# Reading an interface through its mutations: a minibinder against a DUF2490 protein

The target is a DUF2490 domain-containing protein from Pseudomonadota, and the sequence shown may be one domain of it. "DUF" marks a domain of unknown function.

Target sequence: MRFTIYLIFIFVIFTEFTYARPVSYPGGWTVMLKNDGNTNRMHTHFSPTHKLSLGYNLEYWHDEEFMFNSLQVNNLLKRWNEKNSQANFYLKSGIGLAYSDKFEFDGEIKLSAFTGISYDWENRSYFIKYQNRYTDAGKIYDAFMQSIIFGVAPYEGDFGDLHTWLMLKIEHKPENKENFEVTPLFRFFKNVHLFELGLNDRGKFLFNYFIRF

The binder is a helical minibinder of 94 residues.

Starting binder sequence: SAREEFLDALRELIDLLDSDDTVEDEEIFEEMEELKDEYEAARKEFSGEDAERFEEQFEFVMREADMLSFGQGGVLSTLRELAEKLYELVRRSQ

The two are predicted to dock like this:
Amino acid sequence: MRFTIYLIFIFVIFTEFTYARPVSYPGGWTVMLKNDGNTNRMHTHFSPTHKLSLGYNLEYWHDEEFMFNSLQVNNLLKRWNEKNSQANFYLKSGIGLAYSDKFEFDGEIKLSAFTGISYDWENRSYFIKYQNRYTDAGKIYDAFMQSIIFGVAPYEGDFGDLHTWLMLKIEHKPENKENFEVTPLFRFFKNVHLFELGLNDRGKFLFNYFIRF
Amino acid sequence: SAREEFLDALRELIDLLDSDDTVEDEEIFEEMEELKDEYEAARKEFSGEDAERFEEQFEFVMREADMLSFGQGGVLSTLRELAEKLYELVRRSQ
């Protein structure tokens, strides 16, 4: 625990040093810690260009009782830079290894793949994001999922301010018996740091932290 | 002067960001590179608190342009507003 905290802290400090890199040199790193009541996920990616990132995922799925490690490619297929809004369309694909704790699969490692798209649009006051993902991990897990997030900014912040969003996430897993999940959440971001905190309709917390450098 | 060359580069950026049409990332990159090329010489013409303010405002412009390039909530008008604040800061220093 302590050593992991020190590594994260050192990493954050280094991003302030390296931010002096040219704007046209997009070689940044992103780290995302995502926790949504069922899944714990760490995602790290490097963006050698503004259209491509190469990433690694480490995931544990509590209800499904499996671990999933994967390499991911994110492709920006289109960006719309408008005076007062920006939209982005991505293709995300990956391959990896799934390992299950379940009795029927104990000790088995399965070759896995996933693909999906995401679309987001934002202006200073409103945000919408749609994403989906199909994951094939053989008999361990084989399912489609999708989500949509709506957001409103209750105030417009100046550069360098803390920006606050009130957001609603609706997740759909059509193969589950209870196939929708609704999570109201807050998003706070300042500079390179982004936090999300929410509580879903099953009483479980969502806590996400993203940092970019 | 170096400040006037910086202001010329910054005006070209501001004009691009005032477009009513979609702007490609590469156009923004080109203008940002030109601005950076003029920045180092212009920075040397400032001292003390004025240099600190200039460097801070330039950093805000650079960070907003980077956020826009990575799709992190940037829009052209926010970058334009920061660029206009920087323009006024440099113009009033002459």
């Amino acid at each position: 625990m302590r050593f992991t905290i020190y590594l994260i802290f050192i990493f954050v400090i280094f991003t302030e040093f390296t931010y002096a890199r040219p704007v046209s040199y997009p070689g940044g790193w992103t780290v995302m810690l995502k926790n949504d009541g069922n899944t714990n996920r760490m995602h790290t990616h490097f963006s050698p260009t503004h259209k491509l990132s190469l990433g690694y995922n480490l995931e544990y799925w509590h209800d499904e009782e499996f671990m999933f490690n994967s390499l991911q490619v994110n492709n920006l297929l289109k960006r719309w830079n408008e005076k007062n809004s920006q939209a982005n369309f991505y293709l995300k694909s990956g391959i990896g290894l799934a390992y299950s704790d379940k009795f029927e699969f104990d000790g088995e490692i399965k070759l896995s793949a996933f693909t999906g798209i995401s679309y987001d649009w934002e202006n200073r006051s409103y945000f919408i994001k749609y994403q989906n993902r199909y994951t094939d991990a053989g008999k361990i897990y084989d399912a489609f999922m999708q989500s949509i997030i709506f957001g409103v900014a209750p105030y417009e912040g100046d550069f360098g301010d803390l920006h606050t969003w009130l957001m609603l996430k609706i997740e759909h897993k059509p193969e589950n018996k209870e196939n929708f999940e609704v999570t109201p959440l807050f998003r706070f971001f300042k500079n390179v740091h982004l936090f999300e905190l929410g509580l879903n309709d099953r009483g479980k917390f969502l806590f996400n932290y993203f940092i970019r450098f | 002067s170096a400040r006037e060359e910086f202001l010329d580069a910054l005006r070209e950026l501001i004009d691009l960001l005032d477009s009513d049409d979609t702007v490609e990332d590469e156009e923004i990159f080109e203008e940002m590179e030109e601005l950076k090329d003029e920045y180092e010489a212009a920075r040397k013409e400032f001292s003390g608190e004025d240099a600190e303010r200039f460097e801070e405002q330039f950093e805000f412009v650079m960070r907003e342009a980077d956020m826009l390039s990575f799709g992190q909530g940037g829009v052209l008008s926010t970058l334009r507003e920061l660029a206009e604040k920087l323009y006024e800061l440099v113009r009033r220093s002459q």

The target's site combines strands and loops. It is rich in positive charge (Lys51, Lys78, Arg79, Lys83, Arg124, Arg212), with aromatic surfaces at Tyr25, Trp80, Phe159 and Phe189, and a few acids such as Glu82 and Asp158. All structures and binding outcomes here are computed by a structure prediction model; none is measured.

Each mutant is compared with the template, the best design so far. The starting binder is the first template.

## p.Asp18His, p.Ile28Leu, p.Phe70Arg and p.Val75Ala

What happens when an acid in helix 1, an aromatic in helix 3 and two aliphatic residues are all replaced?

This mutant is predicted to destabilize the complex strongly, so the template stays. Binder Asp18 holds the target's Lys83 through a salt bridge and a backbone hydrogen bond; His18 has no steady contact. Phe70 rests on the target's Pro26, Ser47 and Arg212, whereas Arg70 bonds to Thr30 and to the backbone of Trp29 and Phe213. Ala75 loses Val75's packing on Asn84 and Ser85, and Leu28 still makes only slight contact. A likely contributor is repulsion, since Arg70 lies near the target's Arg212, but the four mutations are not separated.

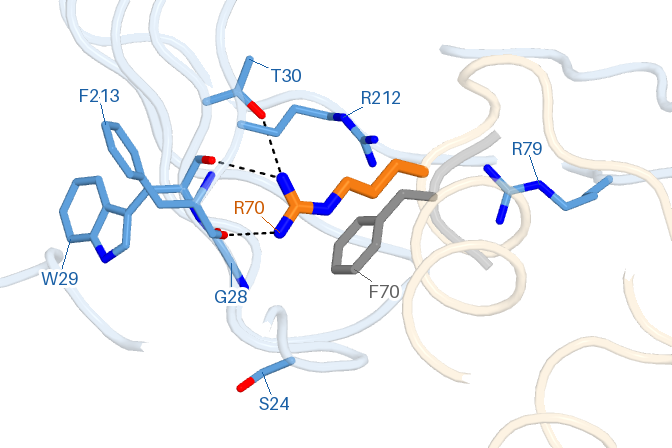
Close-up of p.Phe70Arg, with the old side chain gray, the new one orange, and target residues including Thr30, Arg212 and Phe213 blue. Each close-up shows one of several predicted models, with close polar atoms joined by dashes; the text follows the consensus of the predictions, so the two can differ.

## p.Val23Pro, p.Ala65Val, p.Asp66Asn and p.Phe70Trp

Can a larger aromatic at position 70 work alongside a proline in the loop and a neutral residue at position 66?

Predicted binding is reduced, and the template is kept. Asp66, in helix 3, forms a salt bridge with the target's Arg212; Asn66 instead bonds to the backbone of the target's Val23. Pro23 loses both of binder Val23's hydrogen bonds to Asn81. Val65 gains packing on Tyr25, and Trp70 still reaches Arg212, but Asp18 and Asp20 let go of Lys83. One plausible reason is lost charge pairing: an amide cannot form a salt bridge.

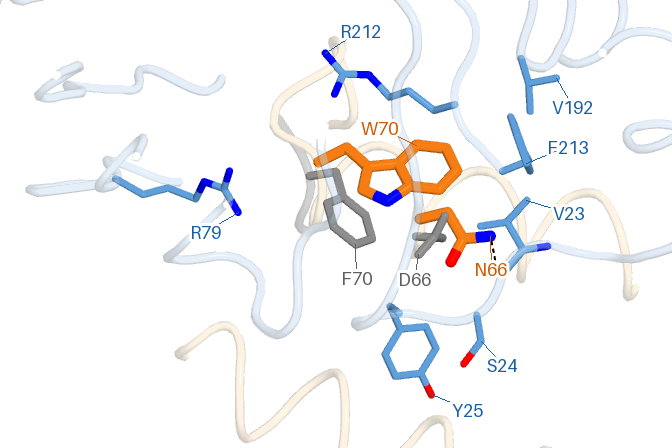
Close-up of p.Phe70Trp and p.Asp66Asn, with target residues including Val23, Tyr25 and Arg212.

## p.Val23Ala, p.Asp25Glu, p.Arg63Leu and p.Leu76Ala

Does the interface tolerate two trims to alanine, a longer acid at position 25 and the loss of a positive charge at position 63?

Predicted binding is greatly reduced, leaving the template in place. In the template, Asp25 pairs with the target's Arg79 and bonds to His50 and Asn81, Arg63 packs on Phe159, and Leu76 covers Asn81, Glu82 and Lys83. The model finds no reliable arrangement for the mutant, so its contacts cannot be read. Alanine's small side chain may leave Leu76's place underfilled, though no single mutation can be blamed.

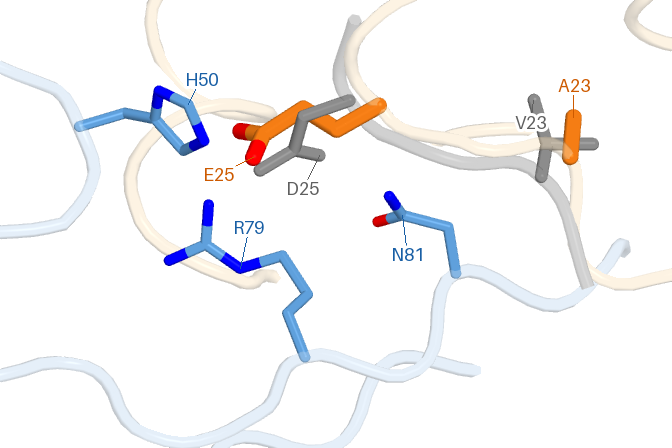
Close-up of p.Asp25Glu and p.Val23Ala, the mutant laid onto the earlier design's pose, with target residues His50, Arg79 and Asn81.

## p.Glu24Ser, p.Arg63His, p.Ala65Ser and p.Asp66Asn

How does asparagine at position 66 fare with a different set of companions?

This mutant is predicted to destabilize the complex, and the template carries on unchanged. His63 still packs on the target's Phe159, Ser65 makes no steady contact, just like Ala65, and Ser24 has only a light touch, as Glu24 did. Asn66 exchanges the salt bridge to Arg212 for hydrogen bonds to the backbone of Val23 and Tyr25. Elsewhere, Asp20 loses its salt bridge to Lys83. Again, the neutral amide's inability to pair with Arg212 is a reasonable, unisolated explanation.

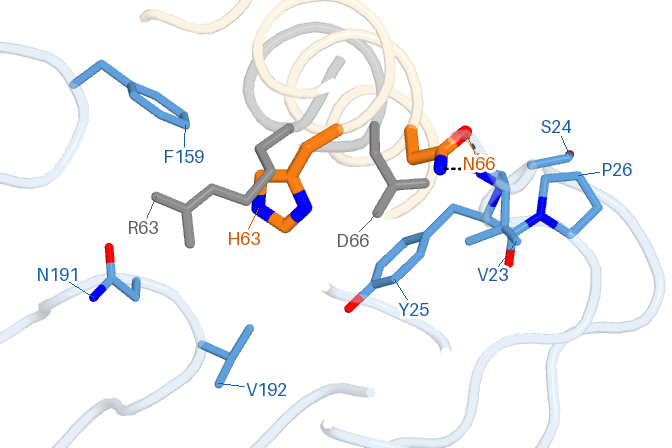
Close-up of p.Asp66Asn and p.Arg63His, with target residues including Val23, Tyr25 and Phe159.

## p.Arg63Met, p.Ala65Ser, p.Phe70Trp and p.Leu76Ile

What if tryptophan returns at position 70 while Asp66 stays?

Predicted binding is essentially unchanged, so the template is not replaced. The binder's pose shifts. Trp70 leaves Pro26 and Ser47 for the target's Phe189, Leu194 and Phe210, keeping Arg212. Met63 still packs on Phe159, and Ser65 remains without steady contact. Ile76 keeps Asn81 and Lys83 but loses Leu76's backbone bonds to Glu82 and Lys83. The new hydrophobic packing may roughly offset those losses.

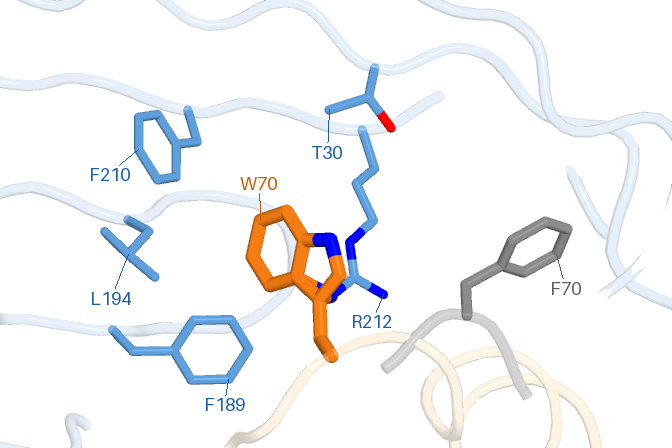
Close-up of p.Phe70Trp, the old binder laid onto the new pose, with target residues including Phe189, Leu194 and Arg212.

## p.Asp25Glu, p.Leu68Gln, p.Val75Ser and p.Glu81Ser

Can glutamate stand in for Asp25 when three other positions become polar and uncharged?

The complex is predicted to be strongly destabilized, and the template remains. Before the mutations, Asp25 engages the target's His50, Arg79 and Asn81; Leu68 bonds through its backbone to Gln86; Val75 packs on Asn84 and Ser85; and Glu81 forms a salt bridge with Arg124. No dependable pose emerges for the mutant. Serine's lack of charge at position 81 rules out that salt bridge, which may contribute, but the effects cannot be divided.

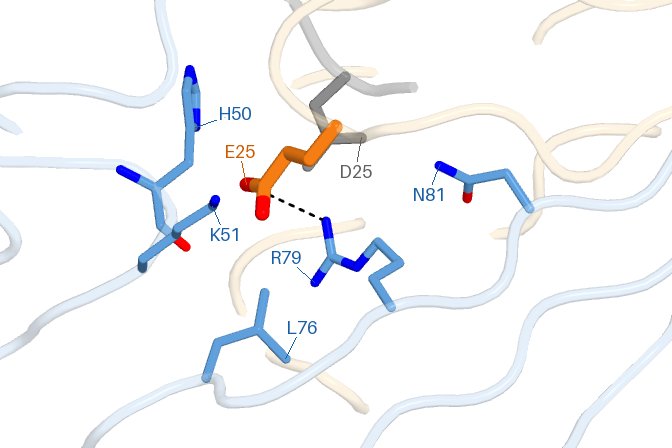
Close-up of p.Asp25Glu, with target residues including His50, Arg79 and Asn81.

## p.Val23Glu and p.Phe60Leu

Is a charge acceptable at position 23 when Phe60 also gives up its ring?

Predicted binding falls sharply, and the template is retained. Val23 makes its two hydrogen bonds to the target's Asn81 through its backbone, while Phe60 packs on Phe159. The mutant has no trustworthy pose, so the fate of these contacts is unknown. Leucine cannot supply an aromatic ring against Phe159, a possible factor, but the pair does not show which mutation matters more.

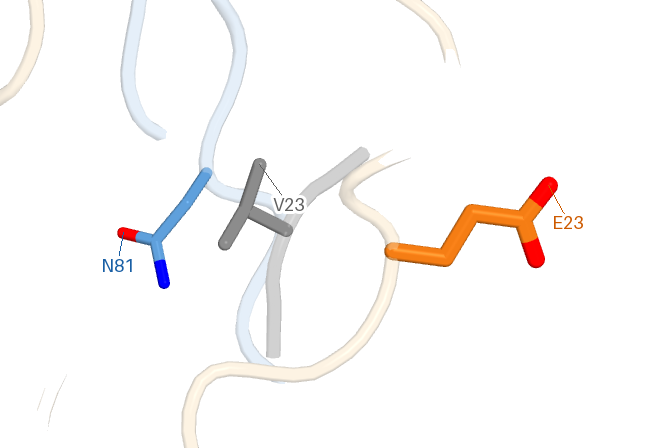
Close-up of p.Val23Glu, the mutant laid onto the earlier design's pose, with the target's Asn81.

## p.Phe29Ile, p.Lys36Glu, p.Ser69Leu and p.Gln72Met

What do three hydrophobic residues and a reversed charge do to the complex?

This mutant is predicted to stabilize the complex and becomes the new template, carrying all four mutations forward. Most contacts survive: Ile29 packs on the target's His50 as Phe29 did, Leu69 keeps the backbone hydrogen bond to Arg79, and Met72 still covers Arg212. Glu36, like Lys36, has only marginal contact. The recorded gain is Met62 packing on Tyr25. That added hydrophobic contact may help, but the contacts explain the improvement only in part.

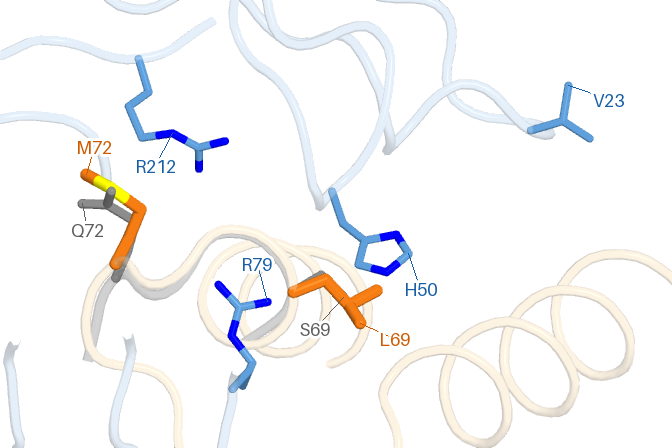
Close-up of p.Gln72Met and p.Ser69Leu, with target residues Val23, His50, Arg79 and Arg212.

## p.Phe60Tyr and p.Leu69Ile

Could a hydroxyl on the ring at position 60 and a branched side chain at position 69 refine the new template?

Predicted binding is reduced, so neither mutation is carried forward. Tyr60 still packs on the target's Phe159. Ile69 retains the backbone bond to Arg79 and even adds packing on His50. The losses lie elsewhere: Asp18 and Asp20 release Lys83, at least in part, and Val23 loses one backbone bond to Asn81. The local contacts do not explain why.

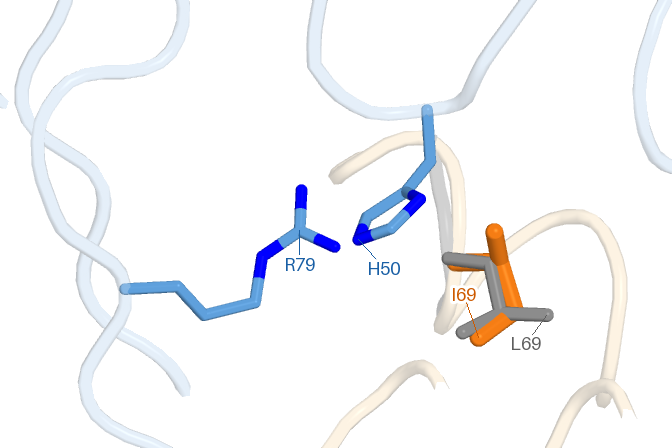
Close-up of p.Leu69Ile, with target residues His50 and Arg79.

## p.Val23Ile and p.Glu64Lys

Will a slightly larger aliphatic residue at position 23 be accepted while position 64 changes charge?

Predicted binding is about the same, and the template does not change. Ile23 preserves both backbone hydrogen bonds to the target's Asn81. Glu64 has only a glancing contact with Phe159, and Lys64 has none that is steady. The pose moves, giving Glu24 a salt bridge with Lys78 but costing Ile29, Phe60 and Met62 their packing on His50, Phe159 and Tyr25. Gains and losses may balance.

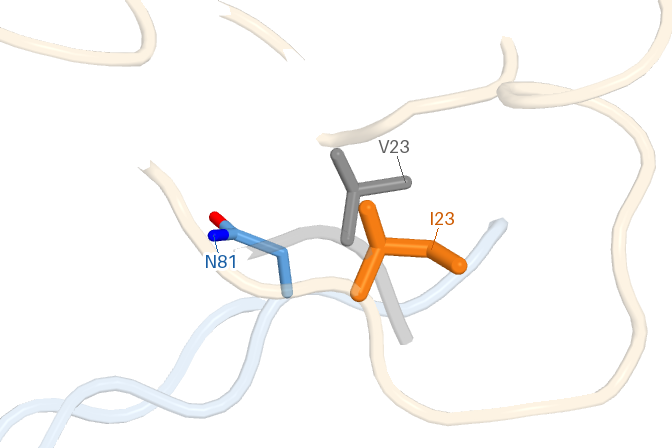
Close-up of p.Val23Ile, with the target's Asn81.

## p.Phe60Tyr, p.Arg63Gln, p.Met72Ala and p.Leu76Val

How much can be trimmed from helix 3, the following loop and helix 4?

The mutant is predicted to destabilize the complex strongly; the template holds. Tyr60 and Gln63 still pack on the target's Phe159, but Arg63's hydrogen bond to Asn191 disappears. Val76 keeps Leu76's packing on Asn81, Glu82 and Lys83. Ala72, however, no longer reaches Arg212, and Phe70 loses Ser47 and Thr49. Alanine is simply much shorter than methionine, which probably accounts for the lost Arg212 contact, if not for the whole decline.

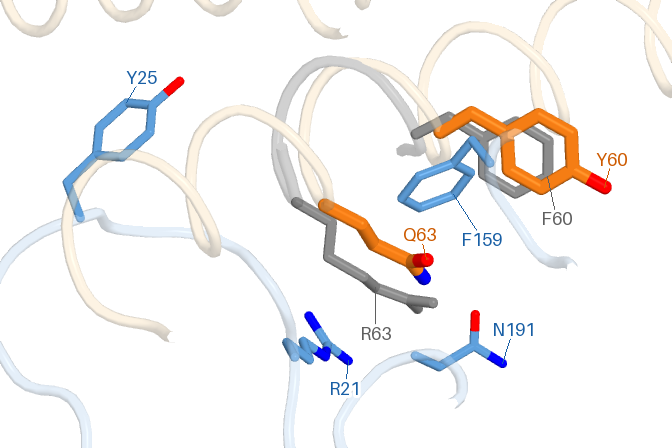
Close-up of p.Arg63Gln and p.Phe60Tyr, with target residues Arg21, Tyr25, Phe159 and Asn191.

## p.Met67Asn and p.Gly74Tyr

What follows if helix 3 gains a polar residue and a bare glycine in the loop gains a large aromatic one?

Predicted binding is improved, and both mutations enter the template. Met67 packs on the target's Phe189; Asn67 instead makes a hydrogen bond to Arg212. Gly74 only grazes Gln86, while Tyr74 packs on Phe189 and bonds to His163. The Thr78 hydrogen bond to Arg124 is lost. Tyrosine offers both a ring and a polar hydroxyl where glycine has no side chain, a likely advantage, although the two mutations are untested apart.

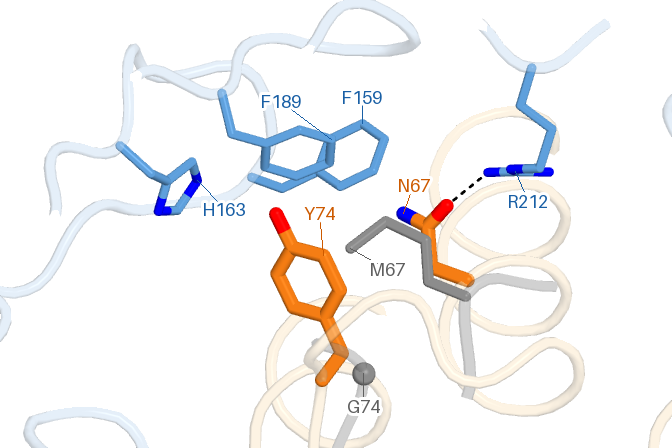
Close-up of p.Gly74Tyr and p.Met67Asn, with target residues Phe159, His163, Phe189 and Arg212.

## p.Thr22Leu and p.Thr78Leu

Does replacing two threonines with leucines pay off?

Predicted binding is reduced, and the template keeps both threonines. Thr22, in the loop before helix 2, packs on the target's Trp80 and bonds to Glu82. Leu22 packs on both residues but gives up the hydrogen bond, as its side chain has no polar group. Leu78 touches Arg124 as lightly as Thr78 did. The lost polar contact at Glu82 is a plausible cause, though Phe70 also leaves Ser47.

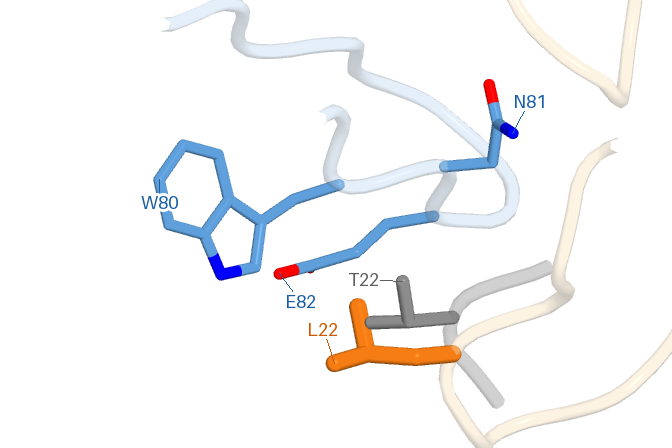
Close-up of p.Thr22Leu, with target residues Trp80, Asn81 and Glu82.

## p.Ser19Thr and p.Asp21Glu

Are two conservative enlargements in the first loop harmless?

They are not neutral in the model: predicted binding is reduced, and the template is unaltered. Both positions have faint contacts before and after, residue 19 with the target's Lys83 and residue 21 with Asn81. Farther away, Asp18 loses its backbone bond to Lys83 and Arg63 its packing on Phe159. Nothing in the direct contacts explains the drop.

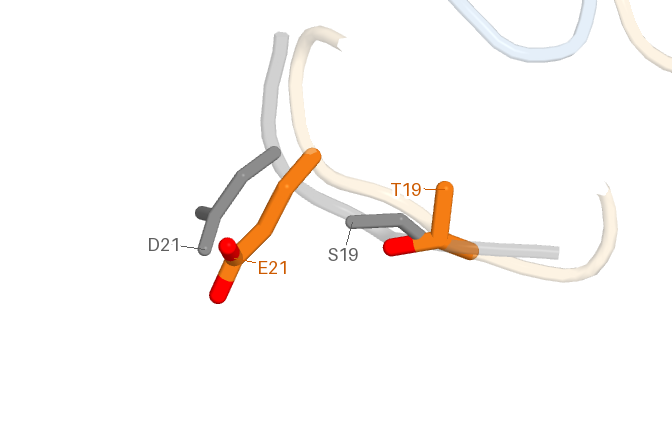
Close-up of p.Asp21Glu and p.Ser19Thr, with no target residue close enough to be drawn.

## p.Asp25Glu, p.Glu26Gln, p.Met62Tyr and p.Asp66Trp

What becomes of the complex when two acids lose their charge, Asp25 is lengthened and Met62 turns aromatic?

Predicted binding is greatly reduced, and the template stands. Glu25 keeps a hydrogen bond to the target's His50 but loses Asn81 and the salt bridge to Arg79. Gln26 drops Glu26's salt bridge to Lys51, Trp66 drops Asp66's to Arg212, and Tyr62 loses Met62's packing on Tyr25. The pose shifts as well. Fewer negative charges facing a basic surface offer a sensible explanation for the group.

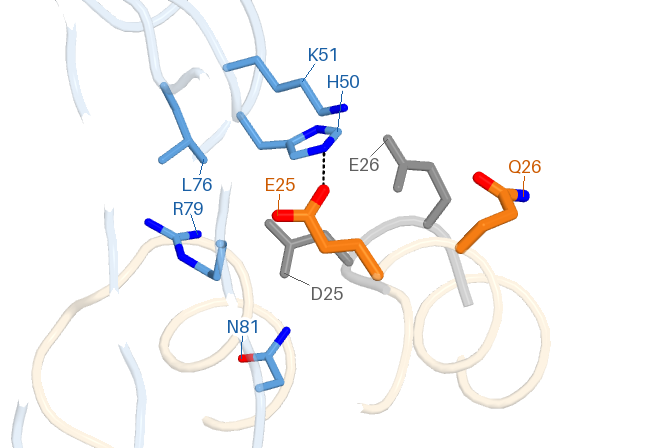
Close-up of p.Asp25Glu and p.Glu26Gln, with target residues including His50, Lys51 and Arg79.

## The best design

The best design is the mutant that introduces p.Met67Asn and p.Gly74Tyr on top of p.Phe29Ile, p.Lys36Glu, p.Ser69Leu and p.Gln72Met. Its predicted binding is much improved over the starting binder.

Final binder sequence: SAREEFLDALRELIDLLDSDDTVEDEEIIEEMEELEDEYEAARKEFSGEDAERFEEQFEFVMREADNLLFGMGYVLSTLRELAEKLYELVRRSQ

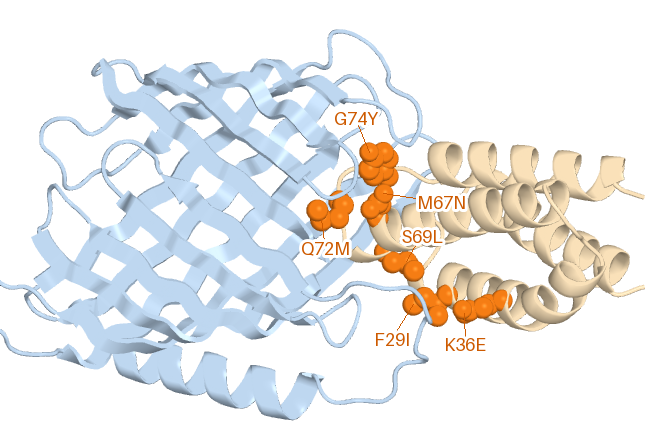
The whole final complex, with the target pale blue, the binder pale orange, and side chains that differ from the start as orange spheres.

## What this target wants from a binder

The predictions favor acids facing the target's basic patches: Asp18 and Asp20 toward Lys83, Asp25 toward Arg79, Glu26 toward Lys51, Asp66 toward Arg212 and Glu81 toward Arg124. Glutamate at position 25 accompanies a large decline in every mutant that has it, and every replacement of Asp66 accompanies a loss, but always among other mutations.

Hydrophobic residues serve between these charges. Phe60 and Phe70 are the safest choices seen. Arginine at position 70 puts like charges together, while tryptophan there gives mixed results. Leu76 covers Asn81, Glu82 and Lys83; isoleucine appears in an equal mutant, alanine and valine in much weaker ones. Methionine at position 72 reaches Arg212, and alanine does not.

Position 23 works through its backbone, so a modest aliphatic such as valine or isoleucine suits it; proline, alanine and glutamate all appear in weaker mutants. Thr22 is best left able to bond with Glu82. Tyr74 and Asn67 add contacts with His163, Phe189 and Arg212, but their separate worth is unknown.

What to avoid, then, is positive charge near Arg212, neutral substitutes for paired acids, and short side chains where packing is needed. Even gentle changes in the first loop carry a predicted cost that the contacts do not explain.